# Redesigning an antibody against a helix-turn-helix protein

The target, a helix-turn-helix domain-containing protein from Bacillales: MNPLFHVFTSREAAKKWGLSPNTVTQWCNRGKFQEDEARKSEKVWLVTRAGMIRLTRRDEGTKKEEK

The starting antibody Fv, with heavy (HC) and light (LC) variable domains: VH: EVQLLESGPELVRLGASVKVSCKASGYTFTNQAMYWVKQSHGKSLEWIGYILRLYDYTSYNQKFKGKATLTVDKSSSTAFMHLNSLTSEDSAVYYCARSRLGSYDDQPMAYWGQGTSVTVSS VL: DIVMTQAAPSVPVTPGESVSISCRSSKSVLDDDGNNKLYWFLQRPGQSPQLLIYRASNRFSGVPDRFSGSGSGTAFTLRISKVEAEDVGVYYCMQDLEAPFTFGGGTKLDVK

Structure prediction before any mutation:
């Protein structure tokens, strides 16, 4: 597993998971991620794909089912 | 519409293993979790775990760690549950279920398979 | 583990009447975003469970509006107005606030 493809900024993760722009940052600030799923790098939160999957139970790029 | 088709009933001996399959048809296999649920005769439902892709994205109910192993074959749109070292307490109906991502939010366990009856005999 | 309790194992009802089914959790299922992580399922005789209500009060697609959910925190109610014969089955509540996800013991709706 290449770790560079499994880490995202919180804003990037929100976009890739189809969430509001600030949602993942709010999760970081509220401590919803486990210690090995998020860390603040200077001014930016970094989150793991595993953390996003644990909190959403889906991967990036999941399509919405409207009907 | 989504259909989840599970494998047929299993009659197996104490100590053996069984592999239940759950094939998604009529819909492209999604990046959402596939849940597995146990229902013993006359009892409530127990969550076994969920899987999204192989091994790095599974979550198990601690009660079923070591008993159940969840896997996925994306190319065939099929999820699998392997139960090992079967005892009479493993006799149950086993369901697969998947979430729906709606316009506003996730809807867990929105679509269910028909269930697979597993009977463990001595 | 969060224990989900449905105090009534069965409820008899006459078609056309209304009924309420209760569910309690041993711990609040309200998350930090203000969502109650509580769900209602119906299992009709011989069938798989089907989702009725998600996040306490939202009807799943195709579910008639005679089904409604209410409650917050630790106490939840499923209301069925104008019960129909096809509503017979066992109703389960479930929480997904934290693993392991847990179901209530079920409430059988016995429609005469």
């Amino acid at each position: 597993m290449n770790p560079l493809f499994h880490v995202f900024t919180s804003r990037e993760a929100a976009k890739k998971w189809g969430l509001s722009p600030n949602t993942v940052t709010q999760w970081c600030n509220r401590g919803k991620f486990q210690e090995d799923e998020a860390r603040k790098s200077e001014k930016v939160w970094l989150v793991t794909r595993a953390g996003m999957i644990r909190l959403t139970r889906r991967d990036e790029g999941t399509k919405k089912e409207e009907k | 519409e989504v259909q989840l088709l599970e494998s047929g009933p299993e009659l197996v001996r104490l100590g053996a293993s069984v592999k239940v399959s759950c094939k998604a048809s009529g819909y492209t296999f999604t990046n959402q979790a596939m849940y597995w649920v146990k229902q013993s005769h006359g009892k409530s439902l127990e969550w076994i775990g969920y899987i999204l892709r192989l091994y790095d994205y599974t979550s198990y109910n601690q009660k079923f760690k070591g008993k159940a192993t969840l896997t996925v074959d994306k190319s065939s749109s099929t999820a699998f549950m392997h139960l090992n070292s079967l005892t009479s307490e493993d006799s149950a109906v086993y369901y697969c279920a998947r979430s729906r991502l709606g316009s506003y939010d996730d809807q867990p366990m929105a679509y269910w398979g028909q269930g697979t009856s597993v009977t463990v005999s001595s | 583990d969060i224990v989900m309790t449905q105090a009534a194992p069965s409820v008899p009802v006459t078609p056309g009447e209304s009924v309420s089914i209760s569910c309690r959790s041993s711990k609040s299922v309200l998350d930090d975003d203000g969502n109650n992580k509580l769900y209602w399922f119906l299992q009709r005789p011989g069938q798989s469970p089907q989702l009725l209500i998600y996040r306490a009060s939202n009807r799943f697609s195709g579910v008639p509006d005679r089904f409604s959910g209410s409650g917050s925190g630790t106490a939840f109610t499923l209301r069925i107005s104008k019960v129909e014969a096809e509503d017979v089955g066992v109703y389960y509540c479930m929480q997904d606030l934290e693993a392991p996800f847990t179901f209530g013991g079920g409430t059988k709706l016995d429609v005469k």

The site combines helical residues, including Trp27, Arg30 and Ile53, with a highly charged stretch from Arg57 to Lys67. Antibody residues carry HC or LC and are numbered sequentially along each chain; unprefixed residues are the target's.

Every complex here is a model, and every binding outcome a prediction rather than a measurement. Each round is compared with the baseline, the best design so far.

## Round 1: asparagine in place of HC Asp106

What happens when asparagine replaces HC Asp106, in CDR-H3? The change is computed to be unfavorable. The aspartate forms a salt bridge with the target's Arg58, which a neutral amide cannot do. Losing that bridge may be the cost, but the variant has no reliable pose to inspect. The starting design remains the baseline.

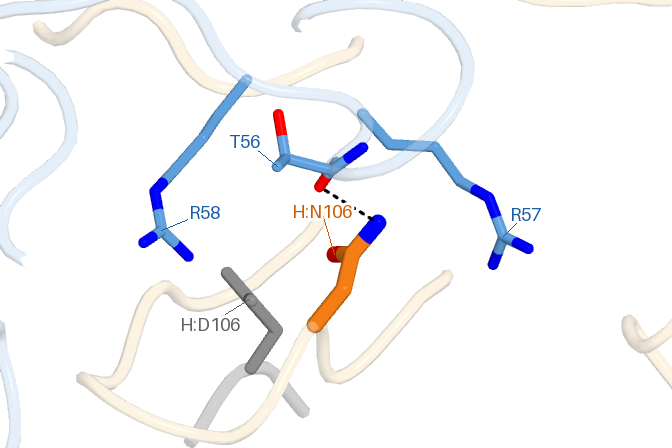
Asparagine in place of HC Asp106 near Thr56, Arg57 and Arg58, with the old side chain gray, the new one orange and target residues blue. Dashes in these pictures mark polar contacts in a single prediction; the description keeps to bonds found in a majority of the models.

## Round 2: phenylalanine in place of HC Ala33, asparagine in place of HC Tyr111

How does the antibody take phenylalanine at HC 33 together with asparagine at HC 111? The pair ranks worse and is dropped. HC Ala33, in CDR-H1, lies against Arg57 and shares a backbone hydrogen bond with it, while HC Tyr111 only grazes Glu65. A ring might crowd that close approach, though the pose is uncertain and neither change is tested alone.

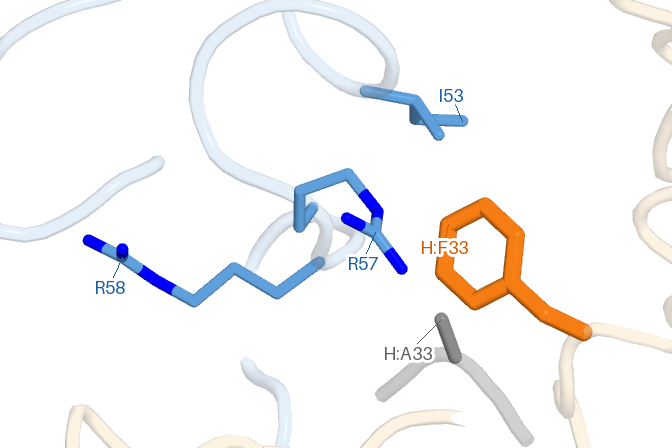
Phenylalanine in place of HC Ala33, near Ile53, Arg57 and Arg58.

## Round 3: glycine in place of HC Arg100, alanine in place of HC Pro108

What about glycine at HC 100 and alanine at HC 108, both in CDR-H3? The calculation strongly disfavors them, and the baseline stands. HC Arg100 rests on Glu65 and hydrogen-bonds to the backbone of Glu65 and Glu66; HC Pro108 just brushes Arg57. No dependable pose emerges. Besides removing the arginine's contacts, adding glycine and removing proline could both loosen the loop.

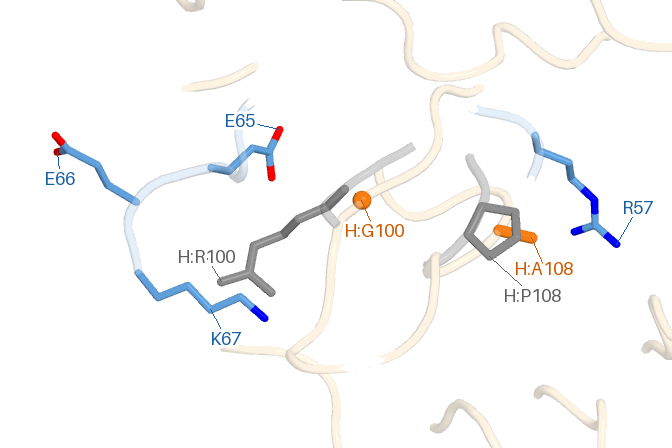
Glycine in place of HC Arg100 and alanine in place of HC Pro108, near Arg57, Glu65, Glu66 and Lys67.

## Round 4: valine in place of HC Leu52, serine in place of HC Arg100

How do two smaller side chains fare, valine at HC 52 and serine at HC 100? Together they rank better and enter the baseline. In CDR-H2, valine keeps leucine's packing against Ile53, Arg58 and Asp59. Serine trades the arginine's contacts for a hydrogen bond to Glu65, and HC Tyr35 stops packing against Arg57. These contacts show why the pair might be tolerated, but do not explain the gain.

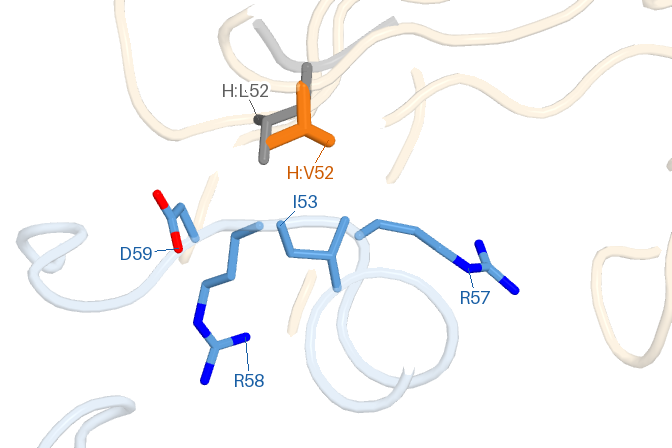
Valine in place of HC Leu52, near Ile53, Arg57, Arg58 and Asp59.

## Round 5: aspartate in place of HC Tyr50

What does aspartate do at HC 50, in CDR-H2? It is disfavored by the calculation, so tyrosine stays. Both residues pack against Arg57, and aspartate even adds a salt bridge. However, Arg57 loses its hydrogen bonds with HC Tyr35 and the LC Asp96 backbone, and HC Val52 loses contact with Asp59. The new charge pair apparently fails to repay the disturbance around it.

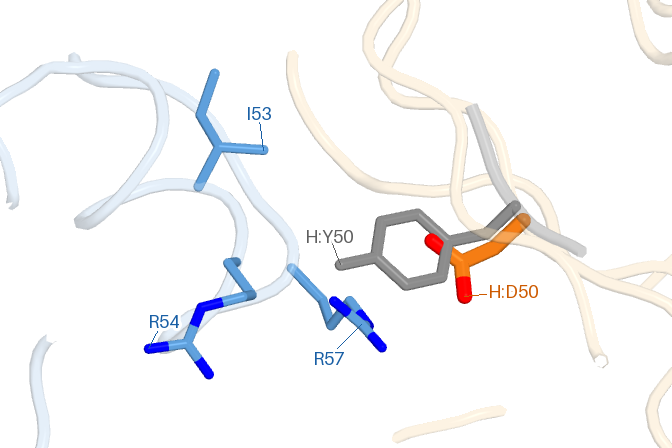
Aspartate in place of HC Tyr50, near Ile53, Arg54 and Arg57.

## Round 6: asparagine in place of HC Asp106

What does asparagine at HC 106 do on the present baseline? Here it is computed to be favorable and is carried forward. The salt bridge to Arg58 gives way to light contact with Thr56 and Arg57, which hardly explains an improvement. Only HC Val52 and HC Ser100 distinguish this setting from round 1, so a change's predicted effect can reverse with its background.

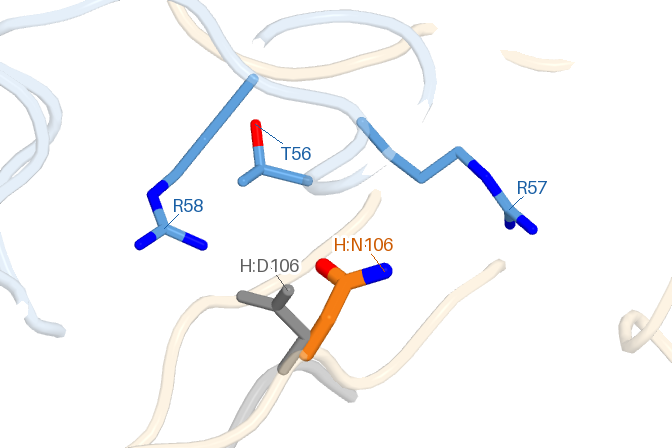
Asparagine in place of HC Asp106, near Thr56, Arg57 and Arg58.

## Round 7: phenylalanine in place of HC Tyr35, asparagine in place of LC Asp32, glutamate in place of LC Asp96

What comes of three conservative changes, phenylalanine at HC 35, asparagine at LC 32 and glutamate at LC 96? The trio ranks worse and is set aside. HC 35 skims Arg57 either way. LC 32 loses its backbone hydrogen bond to Arg30, and LC Asp33 its salt bridge there, although LC Asp31 gains one with Lys32. The longer glutamate, in CDR-L3, still pairs with Arg57 but loses aspartate's packing and backbone hydrogen bond. Any of these losses could contribute.

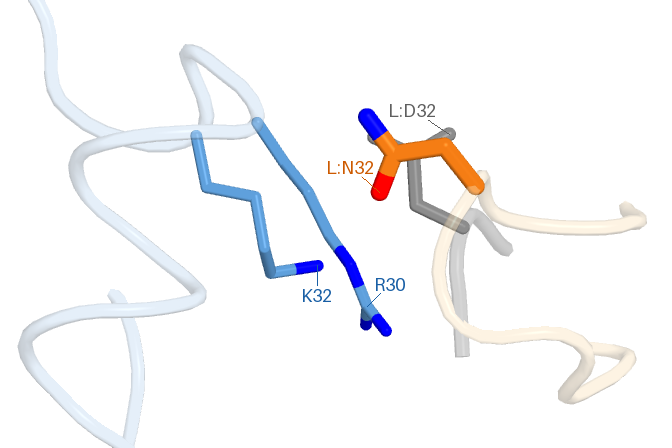
Asparagine in place of LC Asp32, near Arg30 and Lys32.

## Round 8: asparagine in place of LC Asp33

And asparagine at LC 33, in CDR-L1? The design ranks about the same, and the baseline keeps aspartate. Salt bridges to Arg30 and Lys32 become a hydrogen bond to Arg30, while HC Asn106 gains hydrogen bonds to Arg58 and the Thr56 backbone. The gains may offset the losses, or these bridges may simply contribute little.

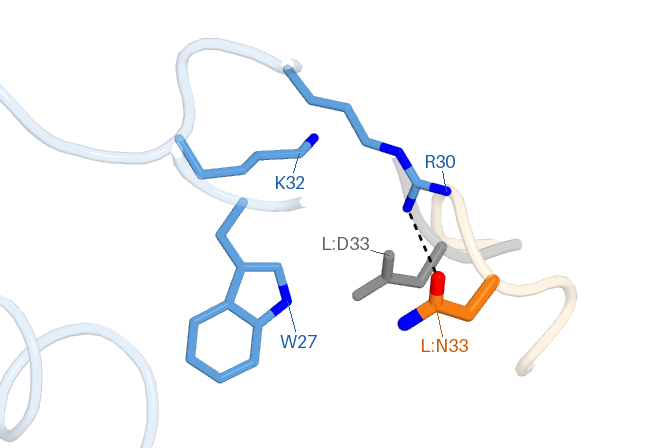
Asparagine in place of LC Asp33, near Trp27, Arg30 and Lys32.

## Round 9: tryptophan in place of HC Ala33

How does tryptophan alone fare at HC 33? It ranks far worse and is discarded. Alanine's methyl group allows both packing and backbone hydrogen bonding with Arg57. The tryptophan variant cannot be placed with confidence, but a plausible reading is that its double ring holds the two backbones apart.

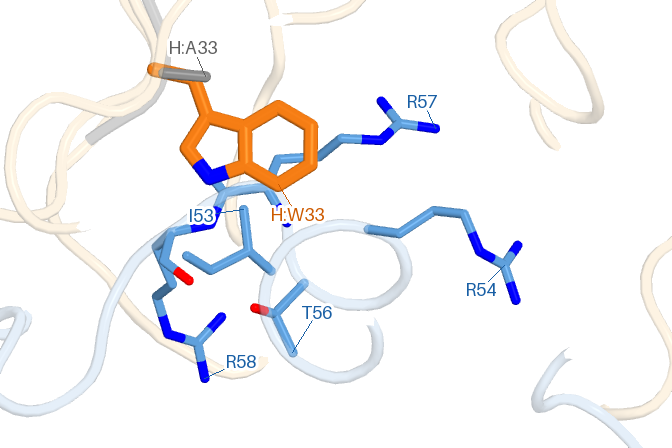
Tryptophan in place of HC Ala33, overlaid on the baseline pose near Ile53, Arg54, Arg57 and Arg58.

## Round 10: glutamine in place of HC Ala33

What about flexible, polar glutamine at HC 33? It too is strongly disfavored, so alanine remains. Again there is no trustworthy pose to compare with alanine's close fit against Arg57. Since aromatic and polar replacements both fare badly, size is the likelier problem.

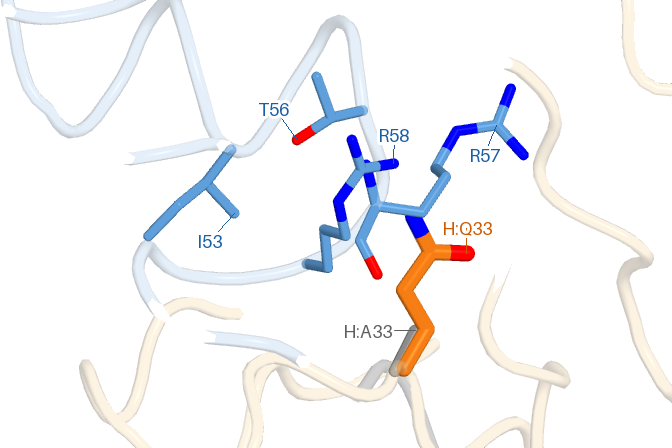
Glutamine in place of HC Ala33, overlaid on the baseline pose near Ile53, Thr56, Arg57 and Arg58.

## Round 11: serine in place of LC Asp32

What follows from serine at LC 32, in CDR-L1? The calculation favors it, and it joins the baseline. The backbone hydrogen bond to Arg30 fades to glancing contact with Arg30 and Lys32. Meanwhile LC Asp31 gains a salt bridge with Lys32, LC Asp33 packs against that lysine, and LC Lys37 approaches the similarly charged Arg57. Removing the middle of three aspartates may free its neighbors to engage the target. Asparagine here accompanied the same new bridge in round 7, where the other changes may have masked a benefit.

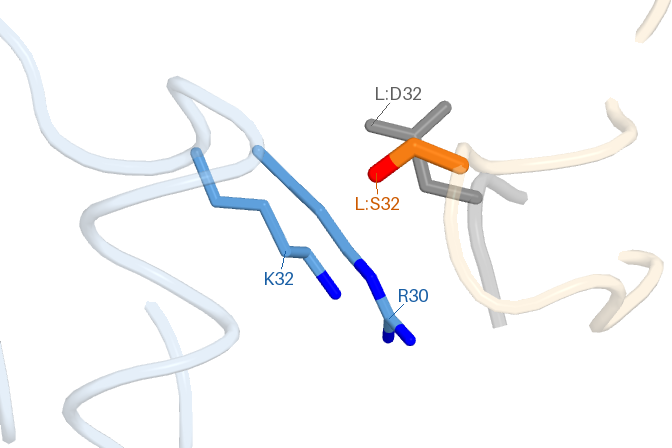
Serine in place of LC Asp32, near Arg30 and Lys32.

## Round 12: tryptophan in place of LC Asp96

How does LC 96 respond to tryptophan? The change is computed to be highly unfavorable and is not kept. Tryptophan preserves the packing and backbone hydrogen bond with Arg57 but cannot form the salt bridge. HC Ala33 also loses its hold on Arg57, and HC Gln32 leaves Thr62. New contacts from HC Asn31 and LC Ser32 apparently cannot compensate for disrupting the arginine's surroundings.

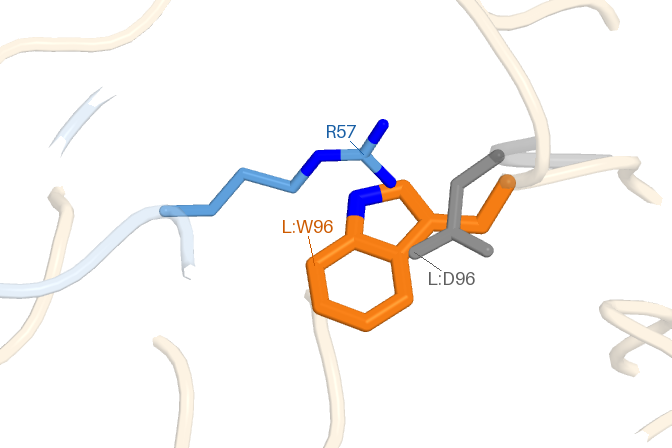
Tryptophan in place of LC Asp96 beside Arg57, with the earlier antibody overlaid on the new pose.

## Round 13: tryptophan in place of HC Ala33, tyrosine in place of HC Asn106

What if tryptophan at HC 33 comes with tyrosine at HC 106? The combination ranks far worse, leaving the baseline as it is. Both original residues pack against Arg57, and the variant has no convincing pose. Tryptophan alone was already very costly, so this says little about tyrosine beyond its offering no rescue.

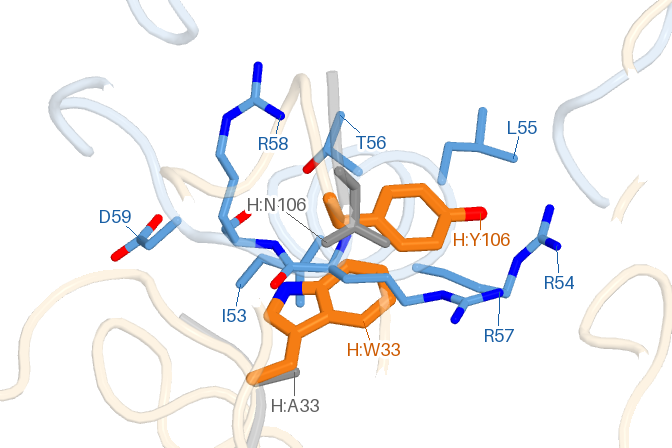
Tryptophan in place of HC Ala33 and tyrosine in place of HC Asn106, overlaid on the baseline pose around Ile53 through Asp59.

## Round 14: leucine in place of HC Gln32, lysine in place of HC Leu54, arginine in place of HC Ser100

What is the effect of leucine at HC 32, lysine at HC 54 and arginine at HC 100? The set is favored by the calculation, and all three carry forward. Leucine keeps glutamine's contact with Thr62 and adds Arg58, whose long carbon chain suits a nonpolar partner. Lysine just reaches Asp59, from a position that had no stable contact. Arginine replaces serine's hydrogen bond to Glu65 with packing and a bond to its backbone. HC Leu101 gains another hydrogen bond to Glu65, and HC Tyr55 packs against Met1. Broader packing may explain the gain, but no single change can claim it.

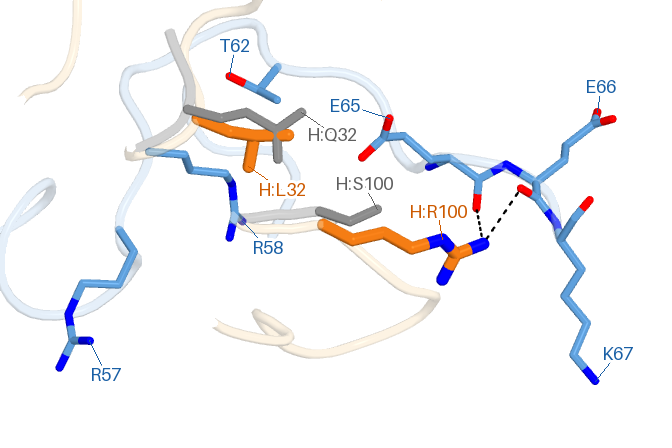
Leucine in place of HC Gln32 and arginine in place of HC Ser100, near Arg58, Thr62, Glu65 and Glu66.

## Round 15: proline in place of HC Tyr50, glutamine in place of HC Leu101, threonine in place of HC Tyr104

Where do proline at HC 50, glutamine at HC 101 and threonine at HC 104 take the design? It ranks much worse, and none is retained. The pose shifts, and proline loses tyrosine's contact with Arg57. Leucine's packing against Arg58, Thr62 and Lys64 and its bonds to Glu65 give way to glutamine's contacts with Thr56, Lys63 and Glu66. Threonine grazes Lys63, where tyrosine had no lasting contact. HC Leu32 and HC Tyr35 also lose contacts, suggesting a broadly disturbed fit.

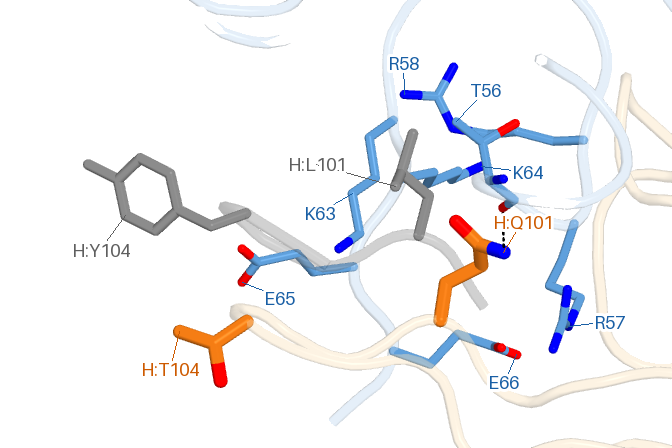
Glutamine in place of HC Leu101 and threonine in place of HC Tyr104, near Thr56, Arg58 and Lys63 through Glu66.

## Round 16: glutamine in place of HC Tyr27, histidine in place of HC Tyr50

How do glutamine at HC 27 and histidine at HC 50 compare with the two tyrosines? They are computed to be very unfavorable, so the baseline holds. HC 27 makes no consistent target contact either way, and histidine still packs against Arg57. Yet the pose moves, separating HC Leu32 from Arg58, HC Val52 from Asp59 and HC Tyr55 from Met1. The smaller ring may seat Arg57 differently, or HC Tyr27 may support the shape of CDR-H1.

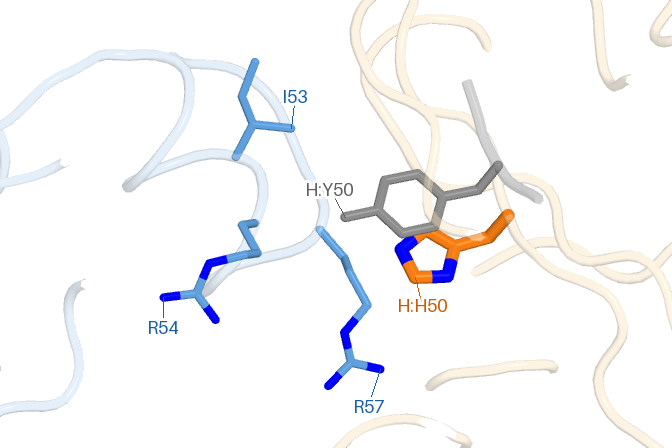
Histidine in place of HC Tyr50, near Ile53, Arg54 and Arg57.

## Round 17: glycine in place of HC Leu32, asparagine in place of LC Asp96

What happens with glycine at HC 32 and asparagine at LC 96? The calculation disfavors the pair by a wide margin, and both are dropped. Glycine gives up leucine's packing against Arg58 and Thr62, while asparagine offers Arg57 only a hydrogen bond, without aspartate's salt bridge or packing. In the shifted pose, HC Arg53 pairs with Asp59 but nears the positive Arg49, and HC Tyr55 leaves Met1, His6 and Arg49. Either change could be responsible.

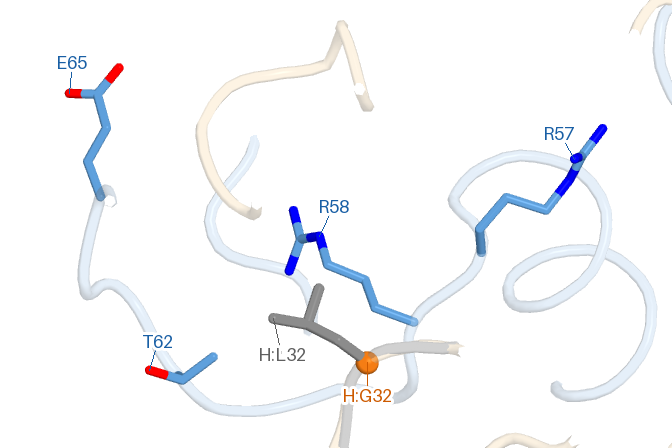
Glycine in place of HC Leu32, near Arg57, Arg58, Thr62 and Glu65.

## The resulting design

The best design is that of round 14, which ranks far better than the start and has a confidently modeled interface. It carries HC Leu32, HC Val52, HC Lys54, HC Asn106 and LC Ser32, with the original HC Arg100 restored.

Its sequence: VH: EVQLLESGPELVRLGASVKVSCKASGYTFTNLAMYWVKQSHGKSLEWIGYIVRKYDYTSYNQKFKGKATLTVDKSSSTAFMHLNSLTSEDSAVYYCARSRLGSYDNQPMAYWGQGTSVTVSS VL: DIVMTQAAPSVPVTPGESVSISCRSSKSVLDSDGNNKLYWFLQRPGQSPQLLIYRASNRFSGVPDRFSGSGSGTAFTLRISKVEAEDVGVYYCMQDLEAPFTFGGGTKLDVK

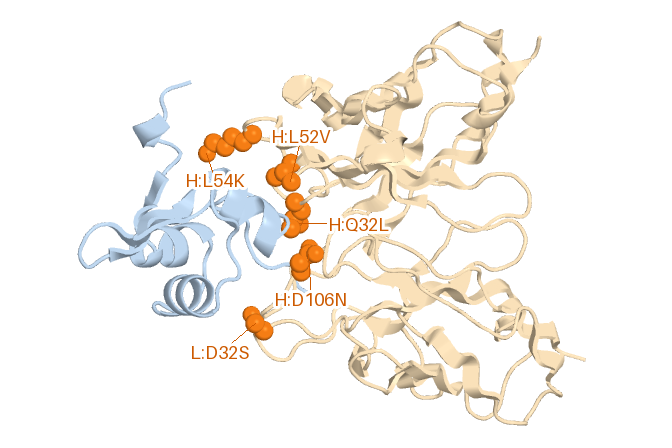
The whole final complex, with the target pale blue, the antibody pale orange and side chains that differ from the start as orange spheres.

## What this target wants from a binder

The predictions favor, above all, a close fit around the target's Arg57: a small alanine at HC 33 with its backbone hydrogen bond, tyrosine at HC 50, and a short, negative aspartate at LC 96. HC Tyr35, HC Asn106 and LC Phe101 complete that setting.

Beside it, the favored design lays nonpolar HC Leu32, HC Val52 and HC Leu101 against Arg58 and its neighbors, while HC Arg98 and HC Arg100 meet Glu65. Much of this evidence comes from combined changes. At Arg30 and Lys32, the calculation prefers serine at LC 32 between two aspartates, though asparagine at LC 33 does about as well.

The predictions argue against bulk at HC 33 and against replacing HC Tyr50 or LC Asp96. They also caution against chasing salt bridges: adding one at HC 50 ranks worse, while removing one at HC 106 ranks worse or better depending on the rest of the antibody.